# Shaping a minibinder against the cytohesin-2 SEC7 domain

The target is the SEC7 domain of human cytohesin-2.

Target sequence: FNMDPKKGIQFLVENELLQNTPEEIARFLYKGEGLNKTAIGDYLGEREELNLAVLHAFVDLHEFTDLNLVQALRQFLWSFRLPGEAQKIDRMMEAFAQRYCLCNPGVFQSTDTCYVLSFAVIMLNTSLHN

Starting binder sequence: QSKLEKFIILLRRLIEFLAAGDDDDEKLEKIIQQLEAVQNEPDDEDDEDVQRWFDNMRHFIRILRRYYARRVAARQ

A model of the two together, with the target as the first chain:
Amino acid sequence: FNMDPKKGIQFLVENELLQNTPEEIARFLYKGEGLNKTAIGDYLGEREELNLAVLHAFVDLHEFTDLNLVQALRQFLWSFRLPGEAQKIDRMMEAFAQRYCLCNPGVFQSTDTCYVLSFAVIMLNTSLHN
Amino acid sequence: QSKLEKFIILLRRLIEFLAAGDDDDEKLEKIIQQLEAVQNEPDDEDDEDVQRWFDNMRHFIRILRRYYARRVAARQ
């Protein structure tokens, strides 16, 4: 899994160690036992149909209720490392923002505002740690 | 003041604007214009991590322009 997460998932499914559903794959990644955080991020960021479904299911496992945005971002990014490619970042942060707004209705007027603010916070945090 | 320091100041202003729920689209566009001006400044930074951060900032500025356009469209 850690070198090629797509082939790792395929191997587990072929050997009946993992059900080939987005929900079961997402739970496997969410538990994260023995899994490299960069590999999890790479898998969740892929644009293929199964990977997108897994991303959505993975985000839905997170409970952000009554967390402020910074707390929710720390929880979400704890289990994986954001990929370096801009389009992958976009997909993952859009999914995060949708889940956050669902968990905390009325905090933001739109998911777009949540998404943009979350991205700005990440940019500021990485500038301070570099 | 370095290019990076200018970006940090503007990012803090943007975060304050968004967190306040301010609906003044002209203020948002002004912040974006200031970010674009900083992006266009020459720099002599050799650090690869800083240059990668600038690349991500360029991407974020594109996101901000789309966000601004959506806010303006939603008011009509």

Every structure and binding effect described here is predicted by computation, not measured.

## Along the helical interface

The binder's W53 lies against target M123, T126 and S127, hydrogen-bonding to T126 and the M123 backbone. Is W53H tolerated without loss of affinity?

Yes, and predicted affinity even improves slightly. Histidine keeps those neighbors but bonds to S127 instead, while binder L4 and I8 gain contacts, perhaps because the smaller ring lets helix 1 settle closer. This design becomes the incumbent, the best so far and the base for further mutations.

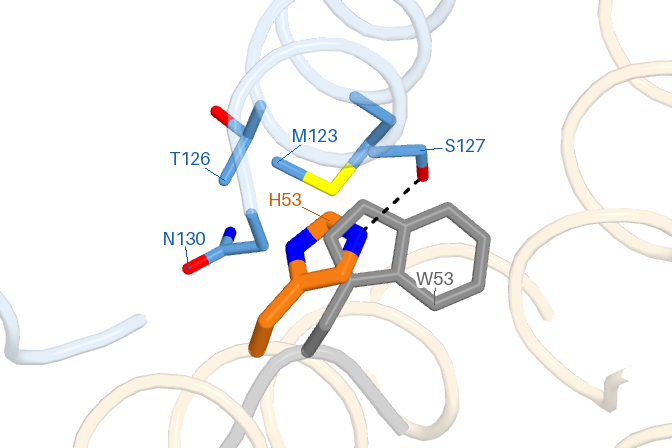
W53H beside target M123, T126 and S127, with the old side chain gray, the new one orange and target residues blue. These views use one predicted model apiece and draw its polar contacts as dashes; the text goes by what most predictions agree on, which may be fewer bonds.

Binder I15 touches target L117, A120, V121 and L124, N56 touches M123, and I63 touches Y115 and F119. Do I15A, N56E and I63Y make a weaker binder?

Yes, a far weaker one is predicted. A15 only grazes target L117, E56 still meets M123, and Y63 leaves F119 while bonding to D112. Lost hydrophobic packing is a plausible cause, though no mutation is isolated.

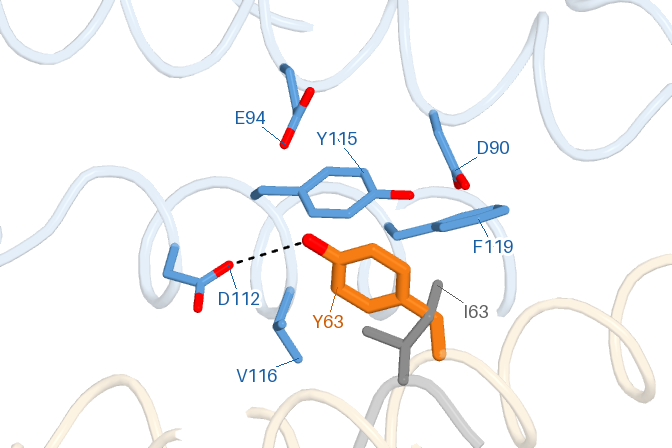
I63Y among target D90, D112, Y115, V116 and F119.

Binder L11 rests on target M123 and L124, F60 on V116, F119, A120 and M123, and Y67 on D112, T113 and V116. Do L11T, F60R and Y67F improve binding, or are they a liability?

Together they are a large predicted liability, and no reliable bound structure emerges. Forcing arginine's charge onto a nonpolar patch is one suspect.

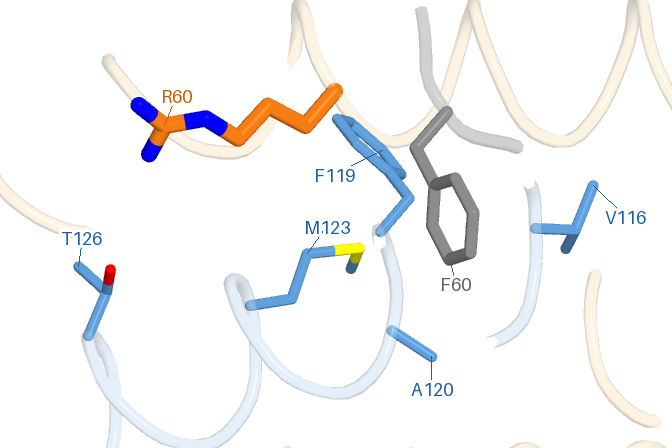
F60R with target V116, F119, A120 and M123.

Binder L4 and H53 both contact target S127, while E16 has no lasting partner. Do L4V, E16A and H53Y improve binding?

No, modelled binding is slightly worse. V4 and Y53 preserve the old contacts, and Y53 adds a bond to the target's M123 backbone, so the contacts do not explain the dip.

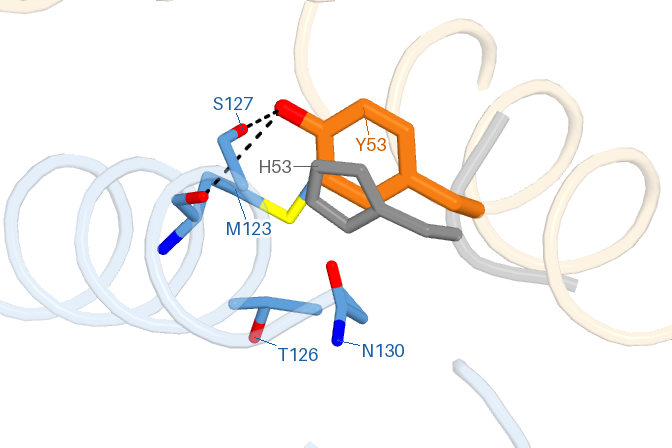
H53Y near target M123, T126 and S127.

Binder H53 bonds to target S127, H59 touches A86 and bonds to D90, and the loop residue D43 makes no steady contact. Tighter or looser binding after D43S, H53F and H59Y?

Tighter, by prediction, and all three enter the incumbent. F53 retains the packing without the hydrogen bond. Y59 keeps the bond to target D90 and also reaches Q87 and F119. Broader aromatic coverage may help, but the credit belongs to the set.

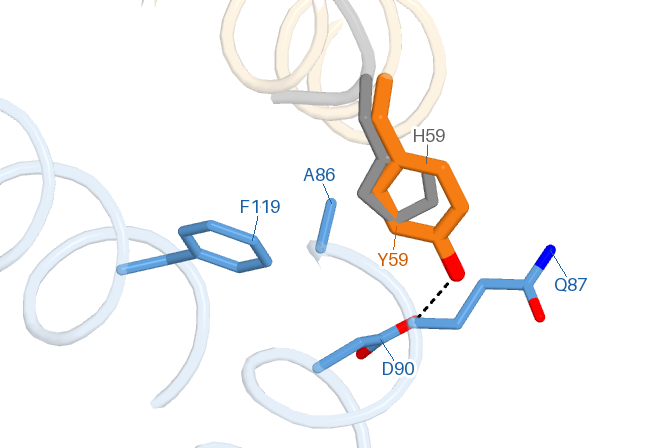
H59Y with target A86, Q87, D90 and F119.

## Near the target's loops

Binder L4 and D49 just brush target S127 and N130, respectively, and D22 has no stable contact. Are L4V, D22N and D49Y tolerated without loss of affinity?

Yes, with predicted affinity about unchanged, and the incumbent stays. Y49 meets target N130 and bonds to the T126 backbone, while binder R52 gains a bond to the G84 backbone. Such peripheral bonds may do little more than replace bonds to water.

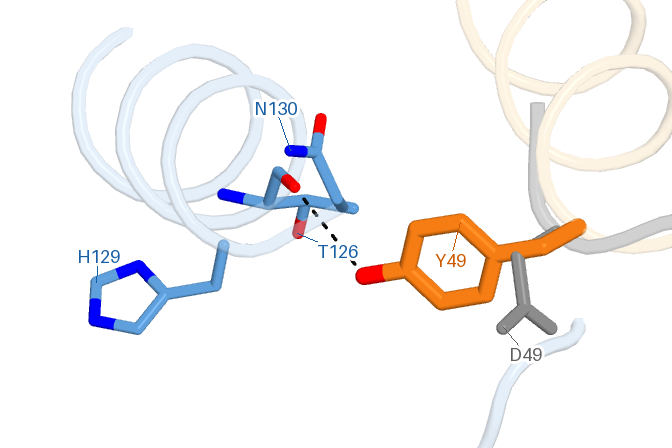
D49Y beside target T126, H129 and N130.

Binder N56 now hydrogen-bonds to the backbone of target G84 and A86 and leans on A86 and M123. Might N56M weaken the binder?

Yes, greatly, in the prediction. Methionine finds target I89, F119 and M123, but the backbone bonds vanish, and binder I8, Y59 and F60 each lose some packing. Hydrophobic contact apparently cannot replace the amide's hold on the backbone.

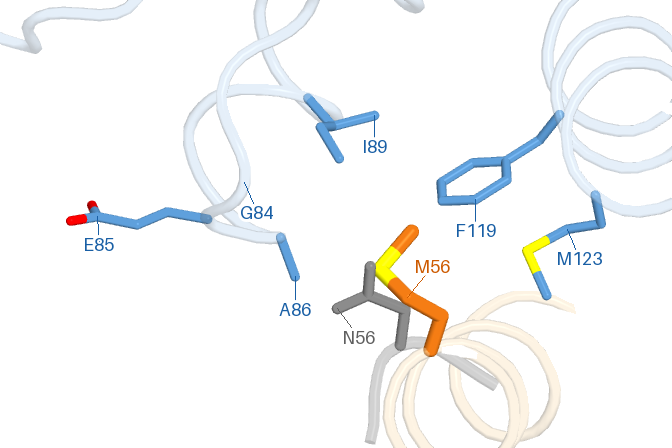
N56M among target G84, A86, I89, F119 and M123.

Next to N56, binder M57 touches target M123, and farther along R66 bonds to Y115. Are N56V, M57I and R66Y an improvement or a liability?

A predicted liability. V56 and I57 both touch target M123, but the backbone bonds are gone and Y66 finds no steady partner. This fits a need for hydrogen bonding at position 56, although the other mutations may contribute.

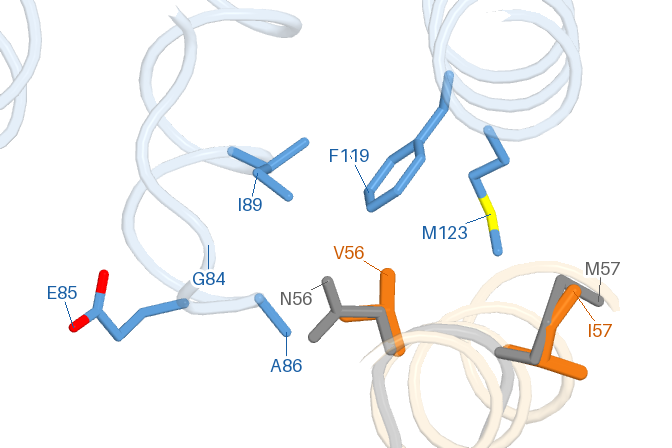
N56V and M57I near target G84, A86 and M123.

## The central helix and its flanks

Binder I15 and F60 flank target A120, while Y59 spans A86, Q87, D90 and F119. Do I15Y, Y59V and F60Y improve binding?

No, computed binding is far worse, with no trustworthy complex to inspect. The tyrosines may crowd a nonpolar surface, and valine may be too short for position 59, but these effects cannot be separated.

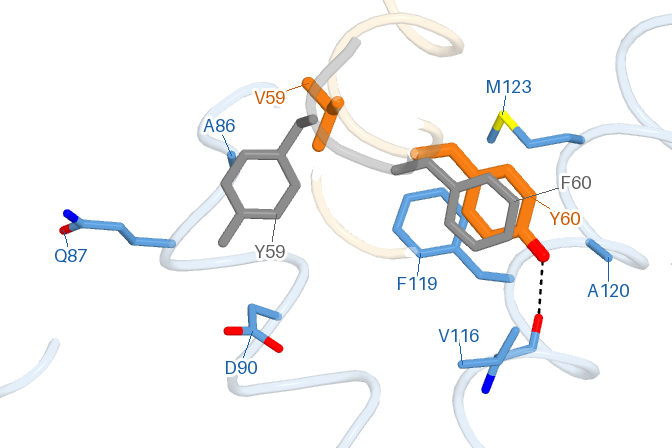
F60Y and Y59V with target A86, D90, V116, F119 and A120.

Binder L18 nestles against target V116 and L117. Tighter or looser after L18R?

Much looser, by prediction, and the binder can no longer be placed with confidence. This lone mutation suggests that the hydrophobic patch cannot accommodate a long, charged side chain.

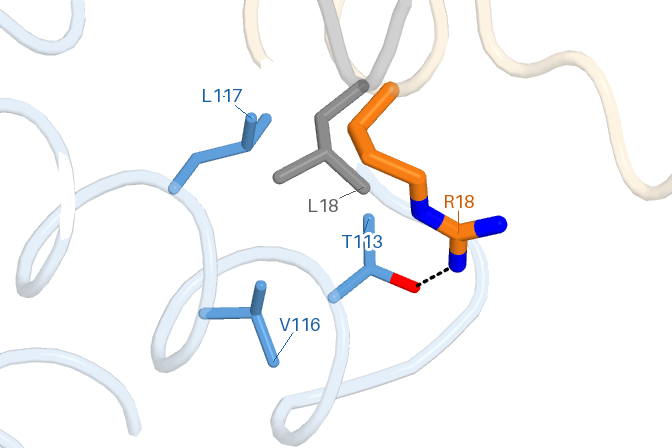
L18R beside target T113, V116 and L117.

Binder R52 touches target G84, whereas Q39 and E45 make no lasting contact. Are Q39D, E45D and R52Q tolerated?

Yes, expected affinity is about the same, and the incumbent is kept. Q52 still touches target G84, so arginine's charge seems unnecessary there.

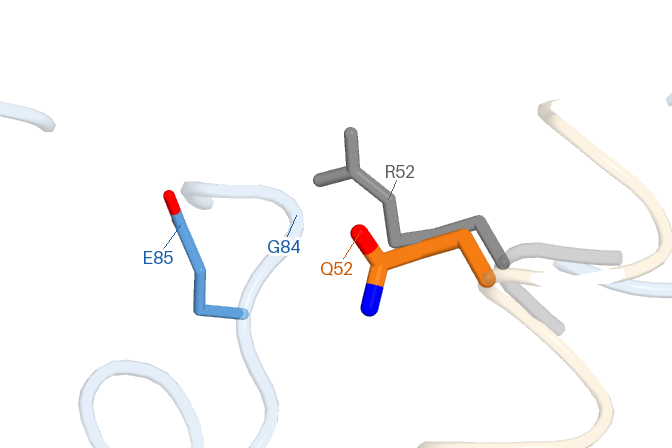
R52Q near target G84 and E85.

Binder I8 contacts target S127 and L128, D49 skims N130, and I63 sits on Y115 and F119. Would I8A, D49Y and I63V make a weaker binder?

Not weaker but stronger, as modelled, and all three join the incumbent. A8 makes only glancing contact, Y49 meets target H129 and bonds to the T126 backbone, and V63 keeps isoleucine's partners. Since D49Y earlier belonged to a neutral set, the smaller side chains may ease the fit, but no design separates their effects.

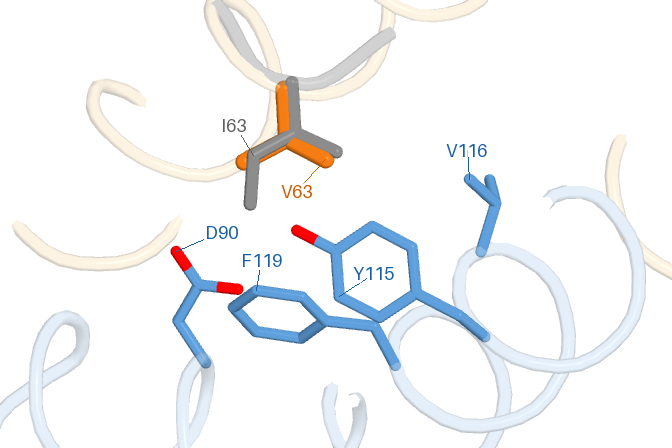
I63V with target Y115 and F119.

## Helix 3 and a binder loop

Binder Y67 lies across target D112, T113 and V116, bonding to T113. Does Y67W improve binding, or is it a liability?

Neither: it is predicted to be neutral and is not retained. W67 touches only target V116, which binder F60 no longer reaches, while Y49 gains a bond to the H129 backbone. The bond to T113 may be dispensable, or its loss offset.

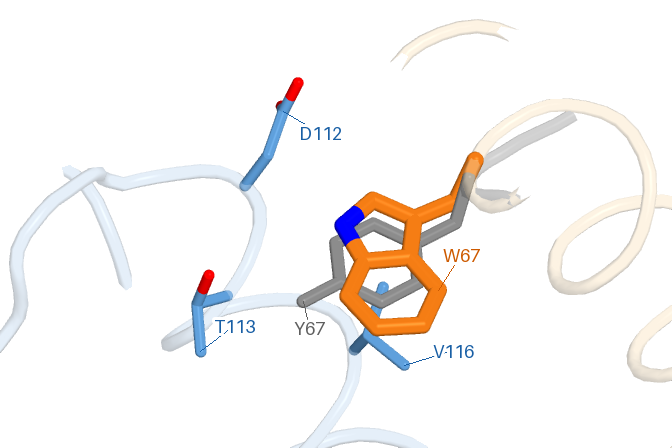
Y67W beside target D112, T113 and V116.

Binder D22 sits in a loop without a steady target partner. Does D22S improve binding?

No, it is roughly neutral in the prediction, and the incumbent stands. Serine also makes no lasting contact, which probably explains why.

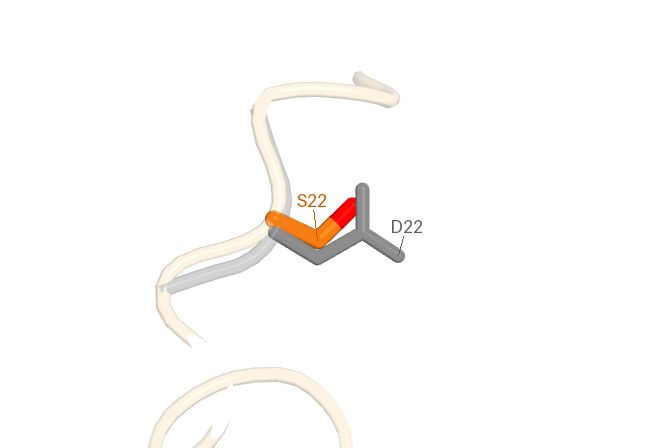
D22S, with no target residue near enough to draw.

Binder N56 still holds the backbone of target G84 and A86. Tighter or looser after N56R?

Slightly looser, as computed. Arginine keeps the bond to target G84 and the packing against A86 and M123, but drops the bond to A86. Preserving part of that anchor may be why it costs much less than methionine.

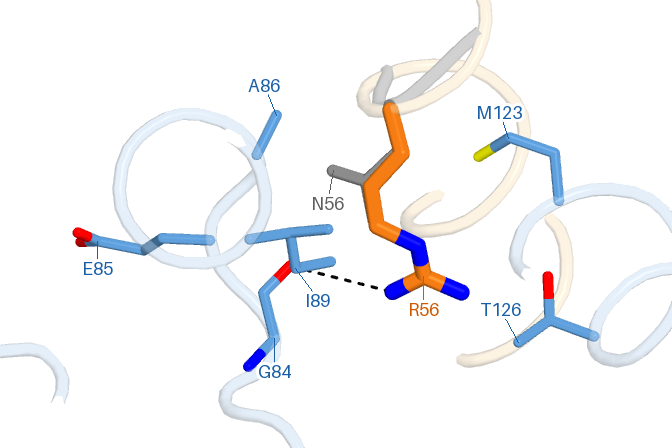
N56R among target G84, A86 and M123.

Binder A8 grazes target L124, S127 and L128, Y59 covers A86, Q87, D90 and F119, and V63 meets Y115 and F119. Are A8V, Y59L and V63N tolerated without loss of affinity?

No, predicted affinity falls sharply. L59 touches only target A86, and N63 trades packing for bonds to D90 and Y115. V8 remains marginal, while binder L4, L11 and R12 lose contacts. Poorer packing along both helices probably outweighs the new bonds and a new salt bridge from binder R66 to target E94.

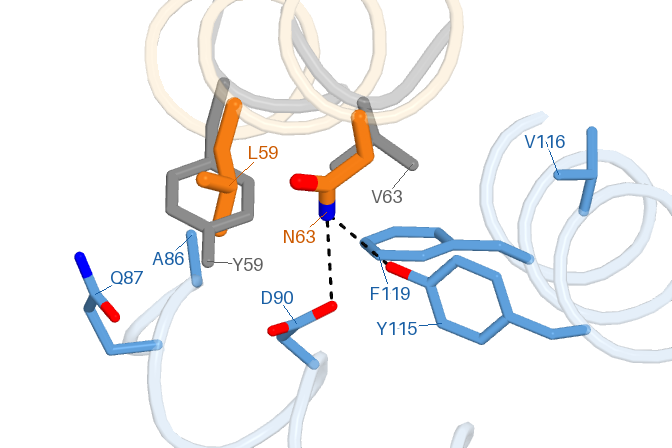
Y59L and V63N with target A86, D90, Y115 and F119.

Besides packing with its ring, binder Y59 hydrogen-bonds to target D90. Does Y59F make the binder weaker?

Not weaker, just about equivalent by prediction, so tyrosine stays. Phenylalanine covers the same target residues without the bond, suggesting that the ring matters more than the hydroxyl.

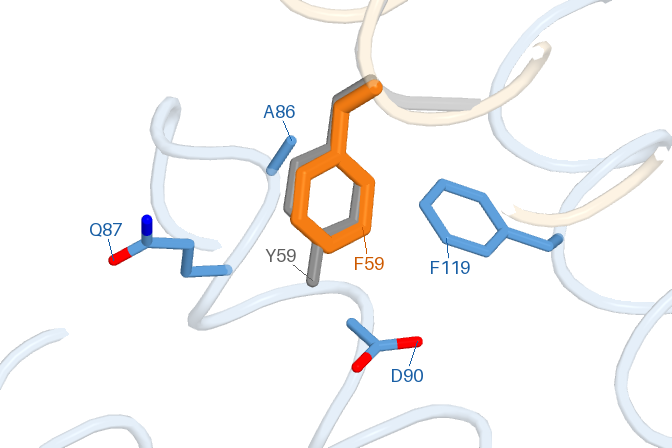
Y59F with target A86, Q87, D90 and F119.

## The whole interface

The best design carries I8A, D43S, D49Y, W53F, H59Y and I63V. It is predicted to bind far better than the starting design, with a confidently modelled interface.

Final binder sequence: QSKLEKFAILLRRLIEFLAAGDDDDEKLEKIIQQLEAVQNEPSDEDDEYVQRFFDNMRYFIRVLRRYYARRVAARQ

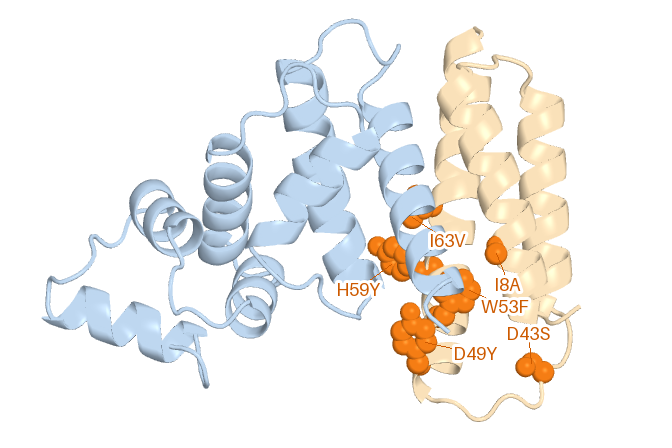
The final complex, with the target pale blue, the binder pale orange and side chains that differ from the start as orange spheres.

The predictions favor a hydrophobic binder face of L11, I15, L18, M57 and F60 against the target helix from V116 to L124. The evidence is most direct for L18, since the others change only in groups. Around that face they favor an aromatic ring, tyrosine or phenylalanine, at binder position 59, and asparagine at 56 to hold the backbone of target G84 and A86. Phenylalanine at 53, tyrosine at 49 and small nonpolar residues at 8 and 63 are favored as parts of combinations. Binder Y67 and R70 cover the edge at target D112, though 67 also accepts tryptophan.

The predictions disfavor charge in the hydrophobic face and loss of the backbone bonds at 56. Less certainly, they disfavor large size changes at 15, aliphatic residues at 59, and bulky or polar ones at 63. Extra hydrogen bonds do not reliably improve predicted binding, especially when packing is given up for them.